# Designing a minibinder for an archaeal VapC9 PIN-like domain

How does a small protein grip a surface where greasy side chains lie beside positive charges? Hydrocarbon is readily buried, but a charged group gives up its surrounding water only at a price. A mostly helical site on the target, a VapC9 PIN-like domain-containing protein from Archaea, asks a binder to deal with both.

The target sequence, which may be one domain of the protein, is: MEQSSKVAFDTNMLLNIARFNIDVFEETGKLLGKAEFVVPRQVIQELDKLSHNGPKTRKEANVAKILIEKRHVKIVENAEKGADEALRKMAPETIIATNDKELKNSVKKLNGKVLYLRQKKKLEIC

The starting design, a minibinder of 63 residues, is: NLIAFYKEQKDIAFLTWYLMNLAVKKELGESKEAKKIYKMISKMLDKVMAELDKKIAEEEAKQ

The predicted pose of the binder on its target:
Amino acid sequence: MEQSSKVAFDTNMLLNIARFNIDVFEETGKLLGKAEFVVPRQVIQELDKLSHNGPKTRKEANVAKILIEKRHVKIVENAEKGADEALRKMAPETIIATNDKELKNSVKKLNGKVLYLRQKKKLEIC
Amino acid sequence: NLIAFYKEQKDIAFLTWYLMNLAVKKELGESKEAKKIYKMISKMLDKVMAELDKKIAEEEAKQ
Repeated sequence: MEQSSKVAFDTNMLLNIARFNIDVFEETGKLLGKAEFVVPRQVIQELDKLSHNGPKTRKEANVAKILIEKRHVKIVENAEKGADEALRKMAPETIIATNDKELKNSVKKLNGKVLYLRQKKKLEIC
Repeated sequence: NLIAFYKEQKDIAFLTWYLMNLAVKKELGESKEAKKIYKMISKMLDKVMAELDKKIAEEEAKQ
């Protein structure tokens, strides 16, 4: 009960930082108290690719990468093929931050918790 | 070297752009004025990035 929560973030949730001007790490801390932030390697790889895309996407991806580094977010190594599978495997022990309906449903089937962005403004848990 | 310096300037520009957006949101919310400023700041960042990308490409061509 006294253990801090662990939260893993999908790629789109990290892109939301610049997209909607919301520091998802700070807001998660406000909601959950002490929390450990993690990102699977596959999400980092997706951000790396997006950081070389067109003008809008590269801004969002680069801000996310800078904040991951600045906040010392832990990168989790794993053998999974893709980001969604890596995130799914962290449930139910790790809270999964995502607005993706398919990933949300998968995590809920494992009795896990999902942290999502409501109306571009507020993080909530379901 | 100059390439590394320009790449660092790109990172600073992305972060500065984000921080300016946060400040505008704090002062003006999602008002009509705020939206005009977001658009202007985004265009300014695009110009800065184009110039830095050009400088990096020129230095890479020098070998």

At the start, the binder's first helix lies across the target's nonpolar Ile17, Ala18, Val63, Ile66 and Leu67, and both of its helices approach the target's Arg58 and Lys59. Every structure and every shift in binding described here comes from computation, with nothing measured. Each variant is made from the best design so far, called the template, and compared with it.

1. What happens when F14V in the first helix is paired with D46Y in the second? The variant is predicted to bind far worse. In the template, the binder's Phe14 rests against the target's Arg58, Lys59 and Asn62, while its Asp46 forms a salt bridge, a close pairing of opposite charges, with that same lysine. The variant cannot be placed reliably on the target. Valine offers less surface than a ring and tyrosine lacks the negative charge, so either mutation could be responsible.

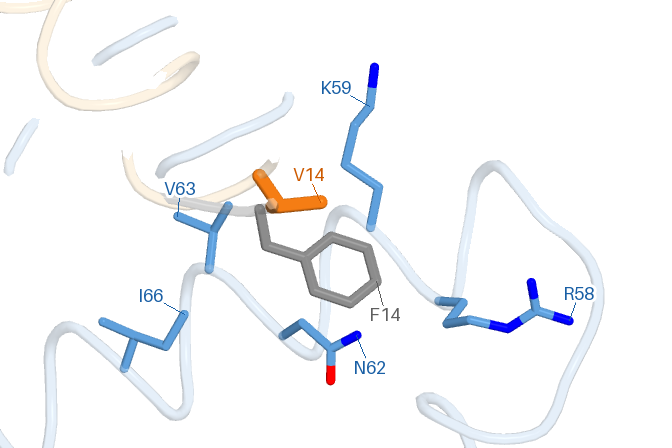
F14V is shown with the old side chain in gray, the new one in orange, and target Arg58, Lys59, Asn62, Val63 and Ile66 in blue. These views use one predicted model apiece and draw its polar contacts as dashes; the discussion ignores those that don't recur across predictions.

2. How does the second helix take a new acid, through L45E? Predicted affinity is much lower. The binder's Leu45 lies against the target's Lys59, and with glutamate there no dependable binding arrangement emerges. An acid near a lysine sounds attractive, but lysine is charged only at the tip of a long hydrocarbon stem. Leucine may be covering that stem, a job poorly suited to a carboxylate.

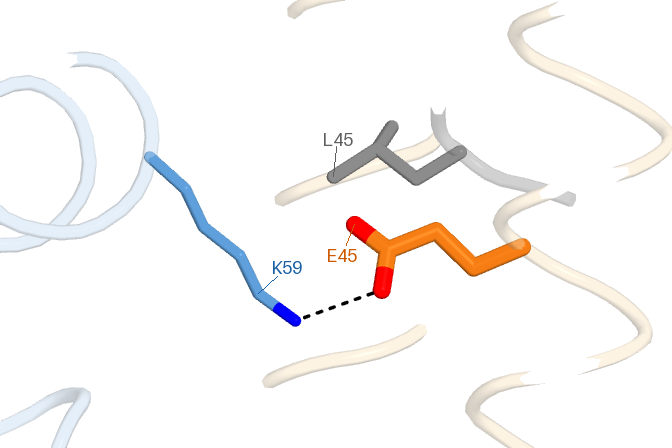
L45E is shown beside target Lys59.

3. What comes of removing a positive charge from the first helix with K10Q? This variant comes out far ahead in the prediction and becomes the template. The binder's Lys10 sits close to the target's Arg58, which is also positive, whereas Gln10 only grazes it. With so little contact from the new side chain, the gain probably comes from relieving repulsion. Glutamine sheds the charge while staying polar and comfortable in a helix.

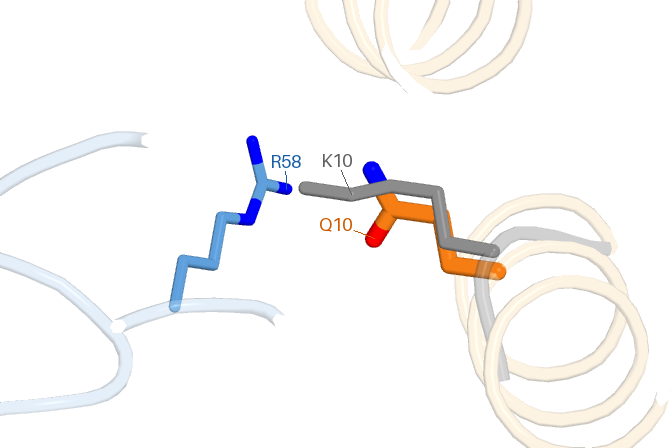
K10Q is shown beside target Arg58.

4. How does D11F, an acid exchanged for an aromatic ring in the first helix, fare? It falls far behind in the prediction. The binder's Asp11 touches the target's Ile66, which might seem a natural partner for phenylalanine, yet the variant finds no convincing position on the target. The ring may be too bulky for the space. A nonpolar neighbour does not guarantee room for a large nonpolar residue.

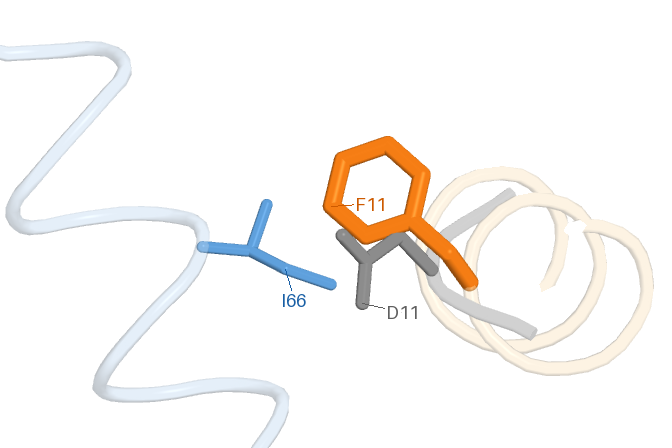
D11F is shown next to target Ile66.

5. What does W17L do in the first helix? The result is predicted to bind much worse. The binder's Trp17 spans the target's Ala18, Lys59 and Val63, and once it becomes leucine the placement of the binder is uncertain. Leucine is still hydrophobic, which suggests that the reach or flat face of an aromatic ring is what matters here.

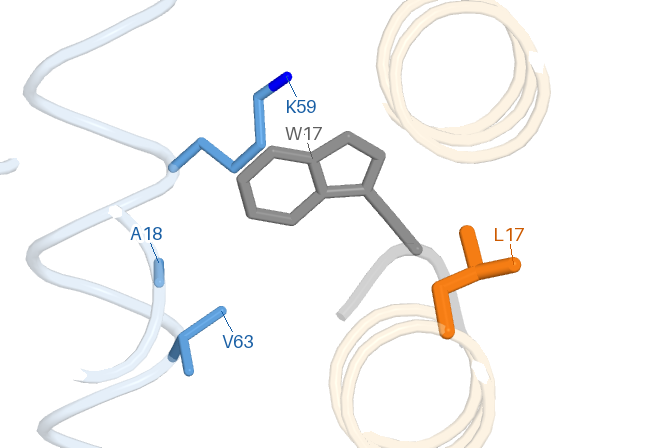
W17L is shown with target Ala18, Lys59 and Val63.

6. And what of Y18F, which removes a hydroxyl from the next residue along? Predicted affinity is higher, and the mutation joins K10Q in the template. The binder's Tyr18 lies against the target's Ile17, Ala18, Val63 and Leu67. Phe18 keeps these neighbours and also meets the target's Asn21. A hydroxyl is costly to bury without a hydrogen-bond partner, so the plain ring plausibly suits this largely nonpolar patch better.

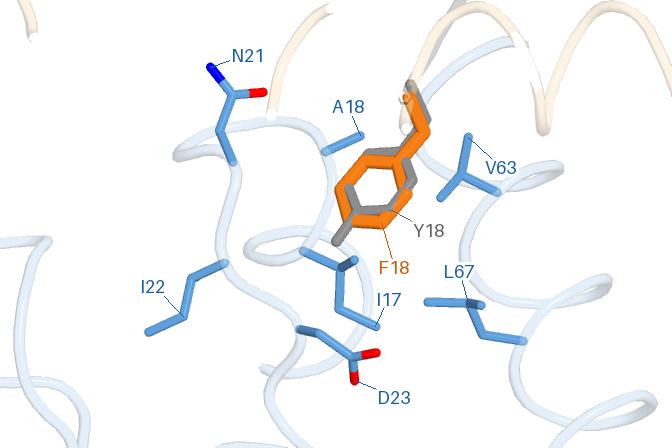
Y18F is shown among target Ile17, Ala18, Asn21, Ile22, Asp23, Val63 and Leu67.

7. What follows when M49W puts tryptophan on the second helix? The variant comes out far behind in the prediction. The binder's Met49 leans on the target's Arg58, and no trustworthy complex is obtained with Trp49. Tryptophan often stacks well with arginine, but only if its ring can take up the right orientation. Flexible methionine may fit where a rigid ring cannot.

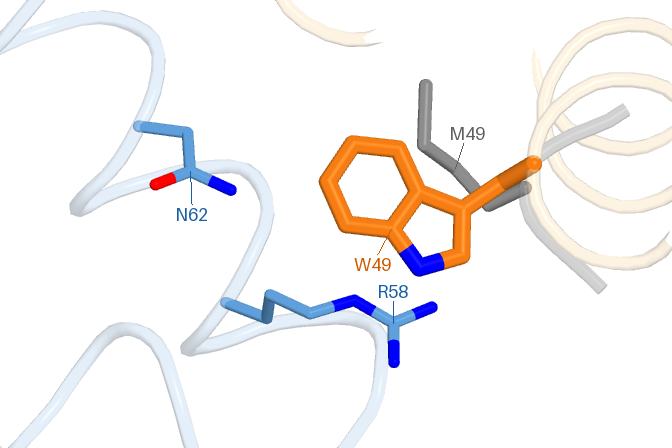
M49W is shown with target Arg58 and Asn62.

8. How does F14N, bringing a small polar side chain to the first helix, compare? Its predicted affinity is far lower. The binder's Phe14 now covers the target's Arg58, Lys59, Asn62 and Ile66. Asn14 instead forms hydrogen bonds to the target's Asn62 and the backbone of Lys59, and the binder's Phe18 loses touch with the target's Leu67. The new bonds apparently fail to repay the lost packing, perhaps because they only replace bonds these groups would make with water.

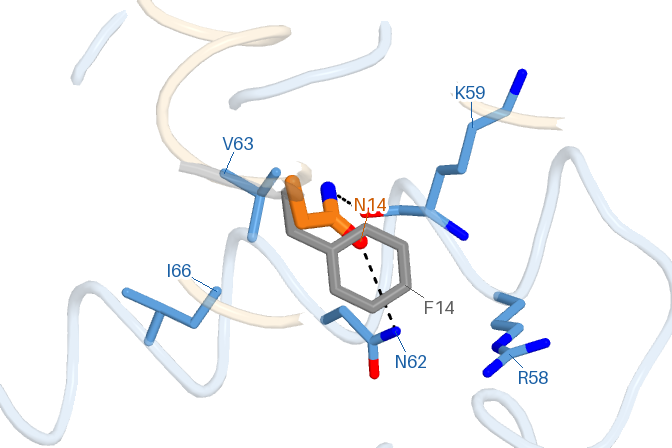
F14N is shown with target Arg58, Lys59, Asn62, Val63 and Ile66.

9. What is the effect of shortening a first-helix leucine with L15A? Binding is predicted to be much worse. In the template, the binder's Leu15 sits against the target's Ile66, while the alanine variant has no well-defined place on the target. A methyl group probably cannot span the same gap, although an effect on the binder's own packing is also possible.

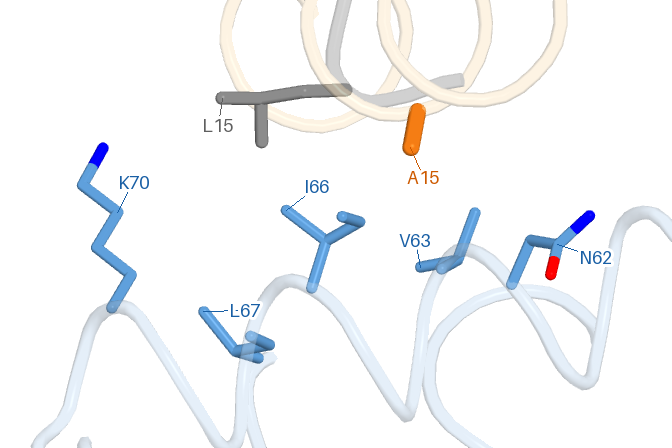
L15A is shown with target Asn62, Val63, Ile66, Leu67 and Lys70.

10. What if two acids on the second helix become amides, through D46N and D53N? The pair lands far behind in the prediction. The binder's Asp46 and Asp53 form salt bridges with the target's Lys59 and Arg58, respectively, and the variant yields no reliable complex. Asparagine has nearly the shape of aspartate but no charge. That points to the lost charge as the cause, without showing which position matters more.

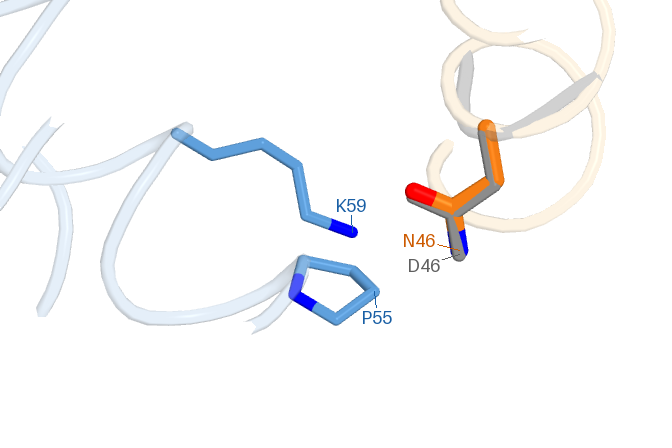
D46N is shown near target Pro55 and Lys59, with the variant laid onto the earlier design's pose.

11. How do two conservative mutations in the first helix, L15I and K25R, work together? They are predicted to make binding far worse. The binder's Ile15 keeps the leucine's contact with the target's Ile66 and adds Leu67. Its Arg25, like Lys25, hydrogen-bonds to the backbone of the target's Phe20 and Asn21, but now rests against the target's Lys121 instead of Asn21. That meeting of like charges could be costly, as could isoleucine's weaker preference for helices, but the contacts do not clearly explain so large a drop.

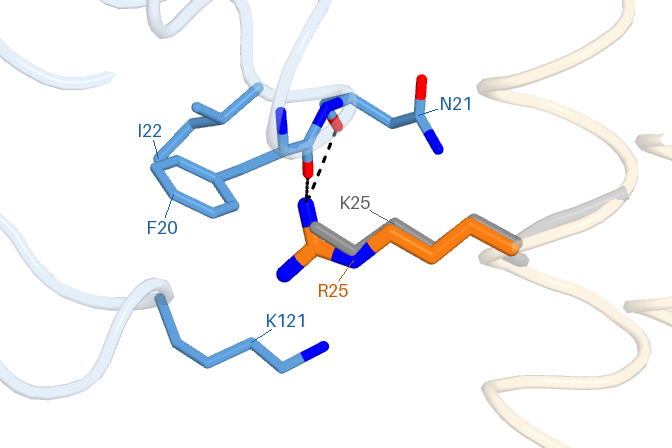
K25R is shown with target Phe20, Asn21, Ile22 and Lys121.

12. Where does F14M, a ring exchanged for a flexible nonpolar chain, leave the design? It comes out behind in the prediction. The binder's Met14 still touches the target's Lys59 and Asn62 but gives up the ring's contacts with Arg58 and Ile66. The setback is smaller than with asparagine, which suggests that nonpolar bulk does part of the job and the broad ring does it more fully.

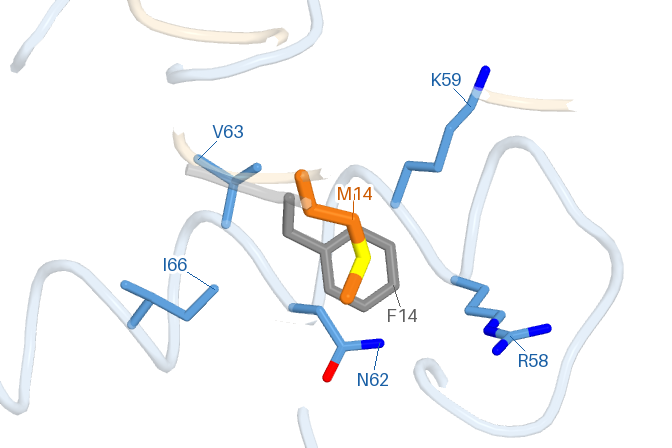
F14M is shown with target Arg58, Lys59, Asn62, Val63 and Ile66.

13. What results from changing both helices with F18I and M49N? Predicted affinity is much lower. In the template, the binder's Phe18 meets the target's Ile17, Ala18, Asn21, Val63 and Leu67, and its Met49 meets the target's Arg58. How the variant would sit is unresolved. Both replacements are shorter and could leave gaps, but their effects cannot be separated.

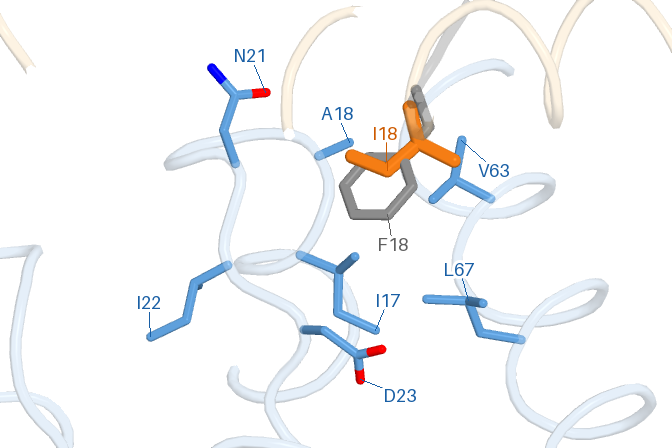
F18I is shown among target Ile17, Ala18, Asn21, Ile22, Asp23, Val63 and Leu67.

14. What if one ring shrinks while its neighbour grows, with W17Y and F18W? This variant is predicted to bind worse. The binder's Tyr17 retains the target's Lys59 and Val63 but loses Ala18. The binder's Trp18 also leaves the target's Ala18, while keeping its other neighbours and extending to Ile22 and Asp23. Uncovering that alanine or crowding in a larger ring may be the cost, though neither mutation is tested alone.

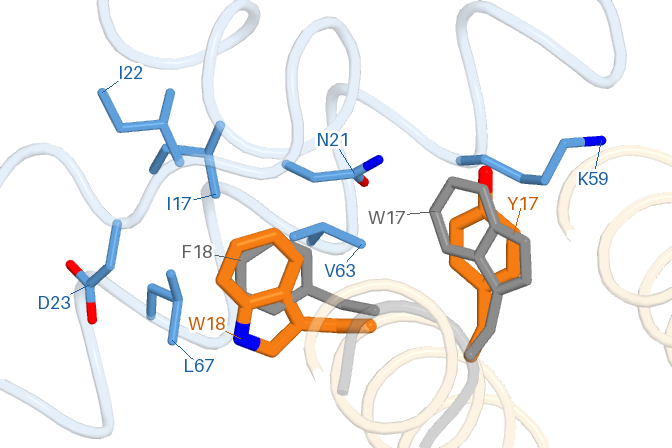
F18W and W17Y are shown with target Ile17, Asn21, Ile22, Asp23, Lys59, Val63 and Leu67.

15. How does the second helix respond to D46A on its own? The variant ends up far behind in the prediction. Alanine cannot make the salt bridge that joins the binder's Asp46 to the target's Lys59, and no credible bound arrangement appears. Since alanine favors helices and nothing else changes, the missing carboxylate is the likeliest cause.

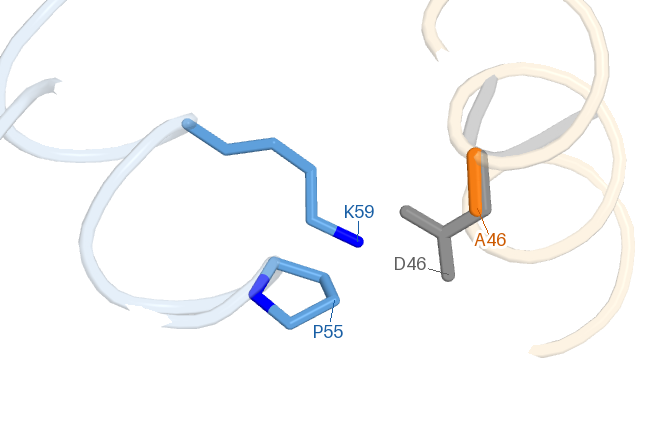
D46A is shown near target Pro55 and Lys59, with the variant superimposed on the earlier design's pose.

16. What about D46E, which keeps the charge and lengthens the side chain? It too is predicted to bind far worse. Glutamate could in principle pair with the target's Lys59 as the binder's Asp46 does, but the variant cannot be positioned with any certainty. Charge alone seems insufficient. The extra methylene may put the carboxylate in the wrong place or make it costlier to hold still.

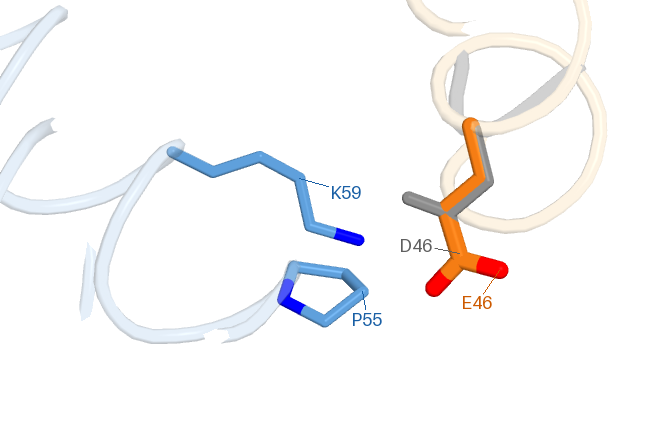
D46E is shown near target Pro55 and Lys59, with the variant overlaid on the earlier design's pose.

17. How do F14H and D46F fare in combination? Their predicted affinity is far lower than the template's. The binder's His14 touches the target's Lys59 and Asn62 and hydrogen-bonds to the latter, but lacks phenylalanine's contacts with Arg58 and Ile66. The binder's Phe46 makes no lasting contact with the target, and its Ser42 loses a hydrogen bond to the target's Lys59. With the salt bridge gone too, that lysine may be left partly covered and short of polar partners, though the blame cannot be divided between the mutations.

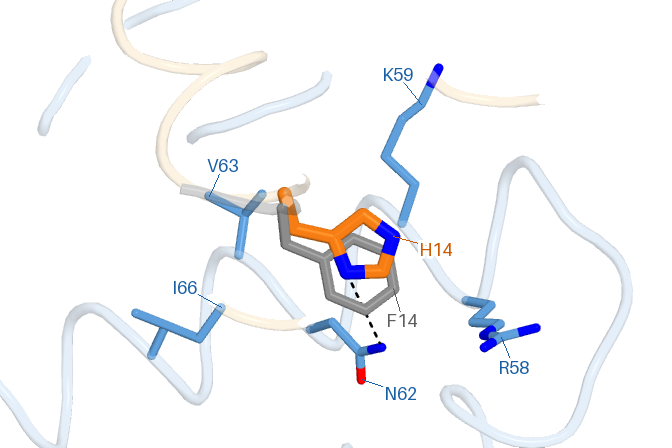
F14H is shown with target Arg58, Lys59, Asn62, Val63 and Ile66.

18. What happens when W17Y is paired with S42D in the second helix? The variant comes out ahead in the prediction, and both mutations enter the template. The binder's Asp42 forms a salt bridge with the target's Lys59, where serine offers a hydrogen bond. The binder's Tyr17 stays against the target's Lys59 and Val63, although both it and the binder's Phe18 lose contact with the target's Ala18. The new charge pair plausibly outweighs the lost packing, but neither mutation is isolated, so the credit belongs to the combination.

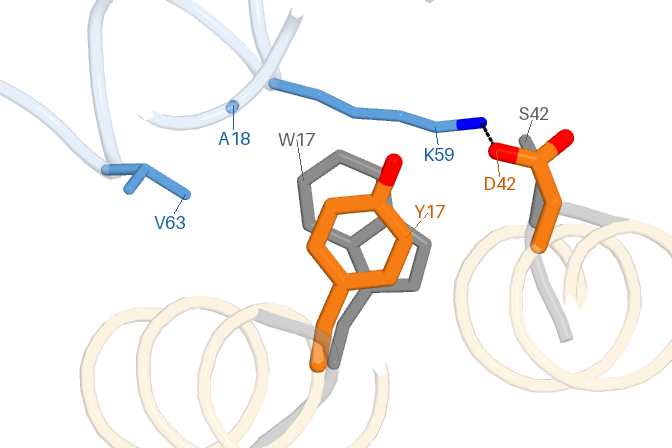
W17Y and S42D are shown with target Ala18, Lys59 and Val63.

19. What does M49H do to the second helix of this template? The variant is predicted to bind much worse. The binder's Met49 now only brushes the target's Arg58, and His49 does the same, so the contacts do not explain the result. Histidine's lower preference for helices is one possible reason.

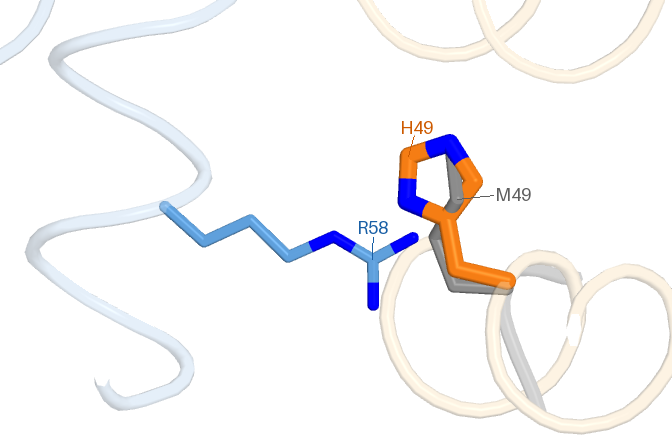
M49H is shown beside target Arg58.

The best design overall is variant 18, which carries K10Q, W17Y, Y18F and S42D. It is predicted to bind far better than the starting design, and its interface is modelled with confidence.

Its sequence is: NLIAFYKEQQDIAFLTYFLMNLAVKKELGESKEAKKIYKMIDKMLDKVMAELDKKIAEEEAKQ

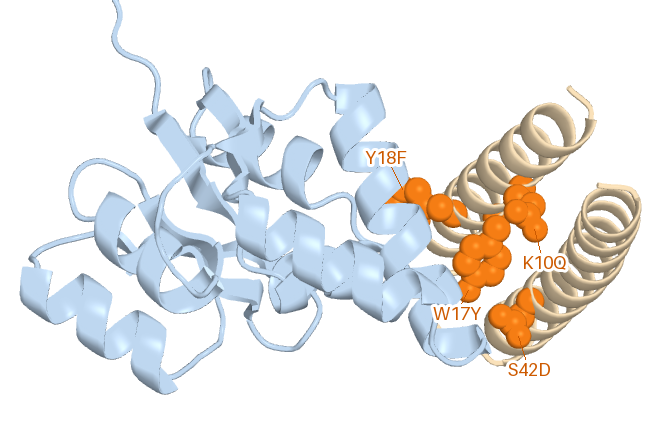
The whole final complex is shown with the target in pale blue, the binder in pale orange, and the side chains that differ from the start as orange spheres.

What, then, does this target want from a binder? On the first helix, the predictions favor a cluster of aromatic rings. Phenylalanine is the best residue tried at binder position 14, where it covers the target's Arg58, Lys59, Asn62 and Ile66. Position 17 takes tryptophan, or tyrosine in company with Asp42, against the target's Lys59 and Val63. Position 18 prefers phenylalanine to tyrosine beside the target's Ile17, Val63 and Leu67. Around this cluster, the favored design keeps its Asp11 and Leu15 against the target's Ile66, its Leu22 against the target's Asn21, and its Lys25 bonded to the backbone of the target's Phe20 and Asn21.

On the second helix, the predictions favor closely fitted partners for the target's positive charges. The binder's Asp42 and Asp46 pair with the target's Lys59, its Leu45 lies along that lysine, and its Asp53 pairs with the target's Arg58. Near that arginine, the binder does best with methionine at position 49 and neutral glutamine at position 10 of the first helix. The predictions argue against lysine at binder position 10, rings at 11 or 49, alanine at 15, loss of the rings at 14 or 17, glutamate at 45, and every replacement tried for Asp46, even one that keeps its charge.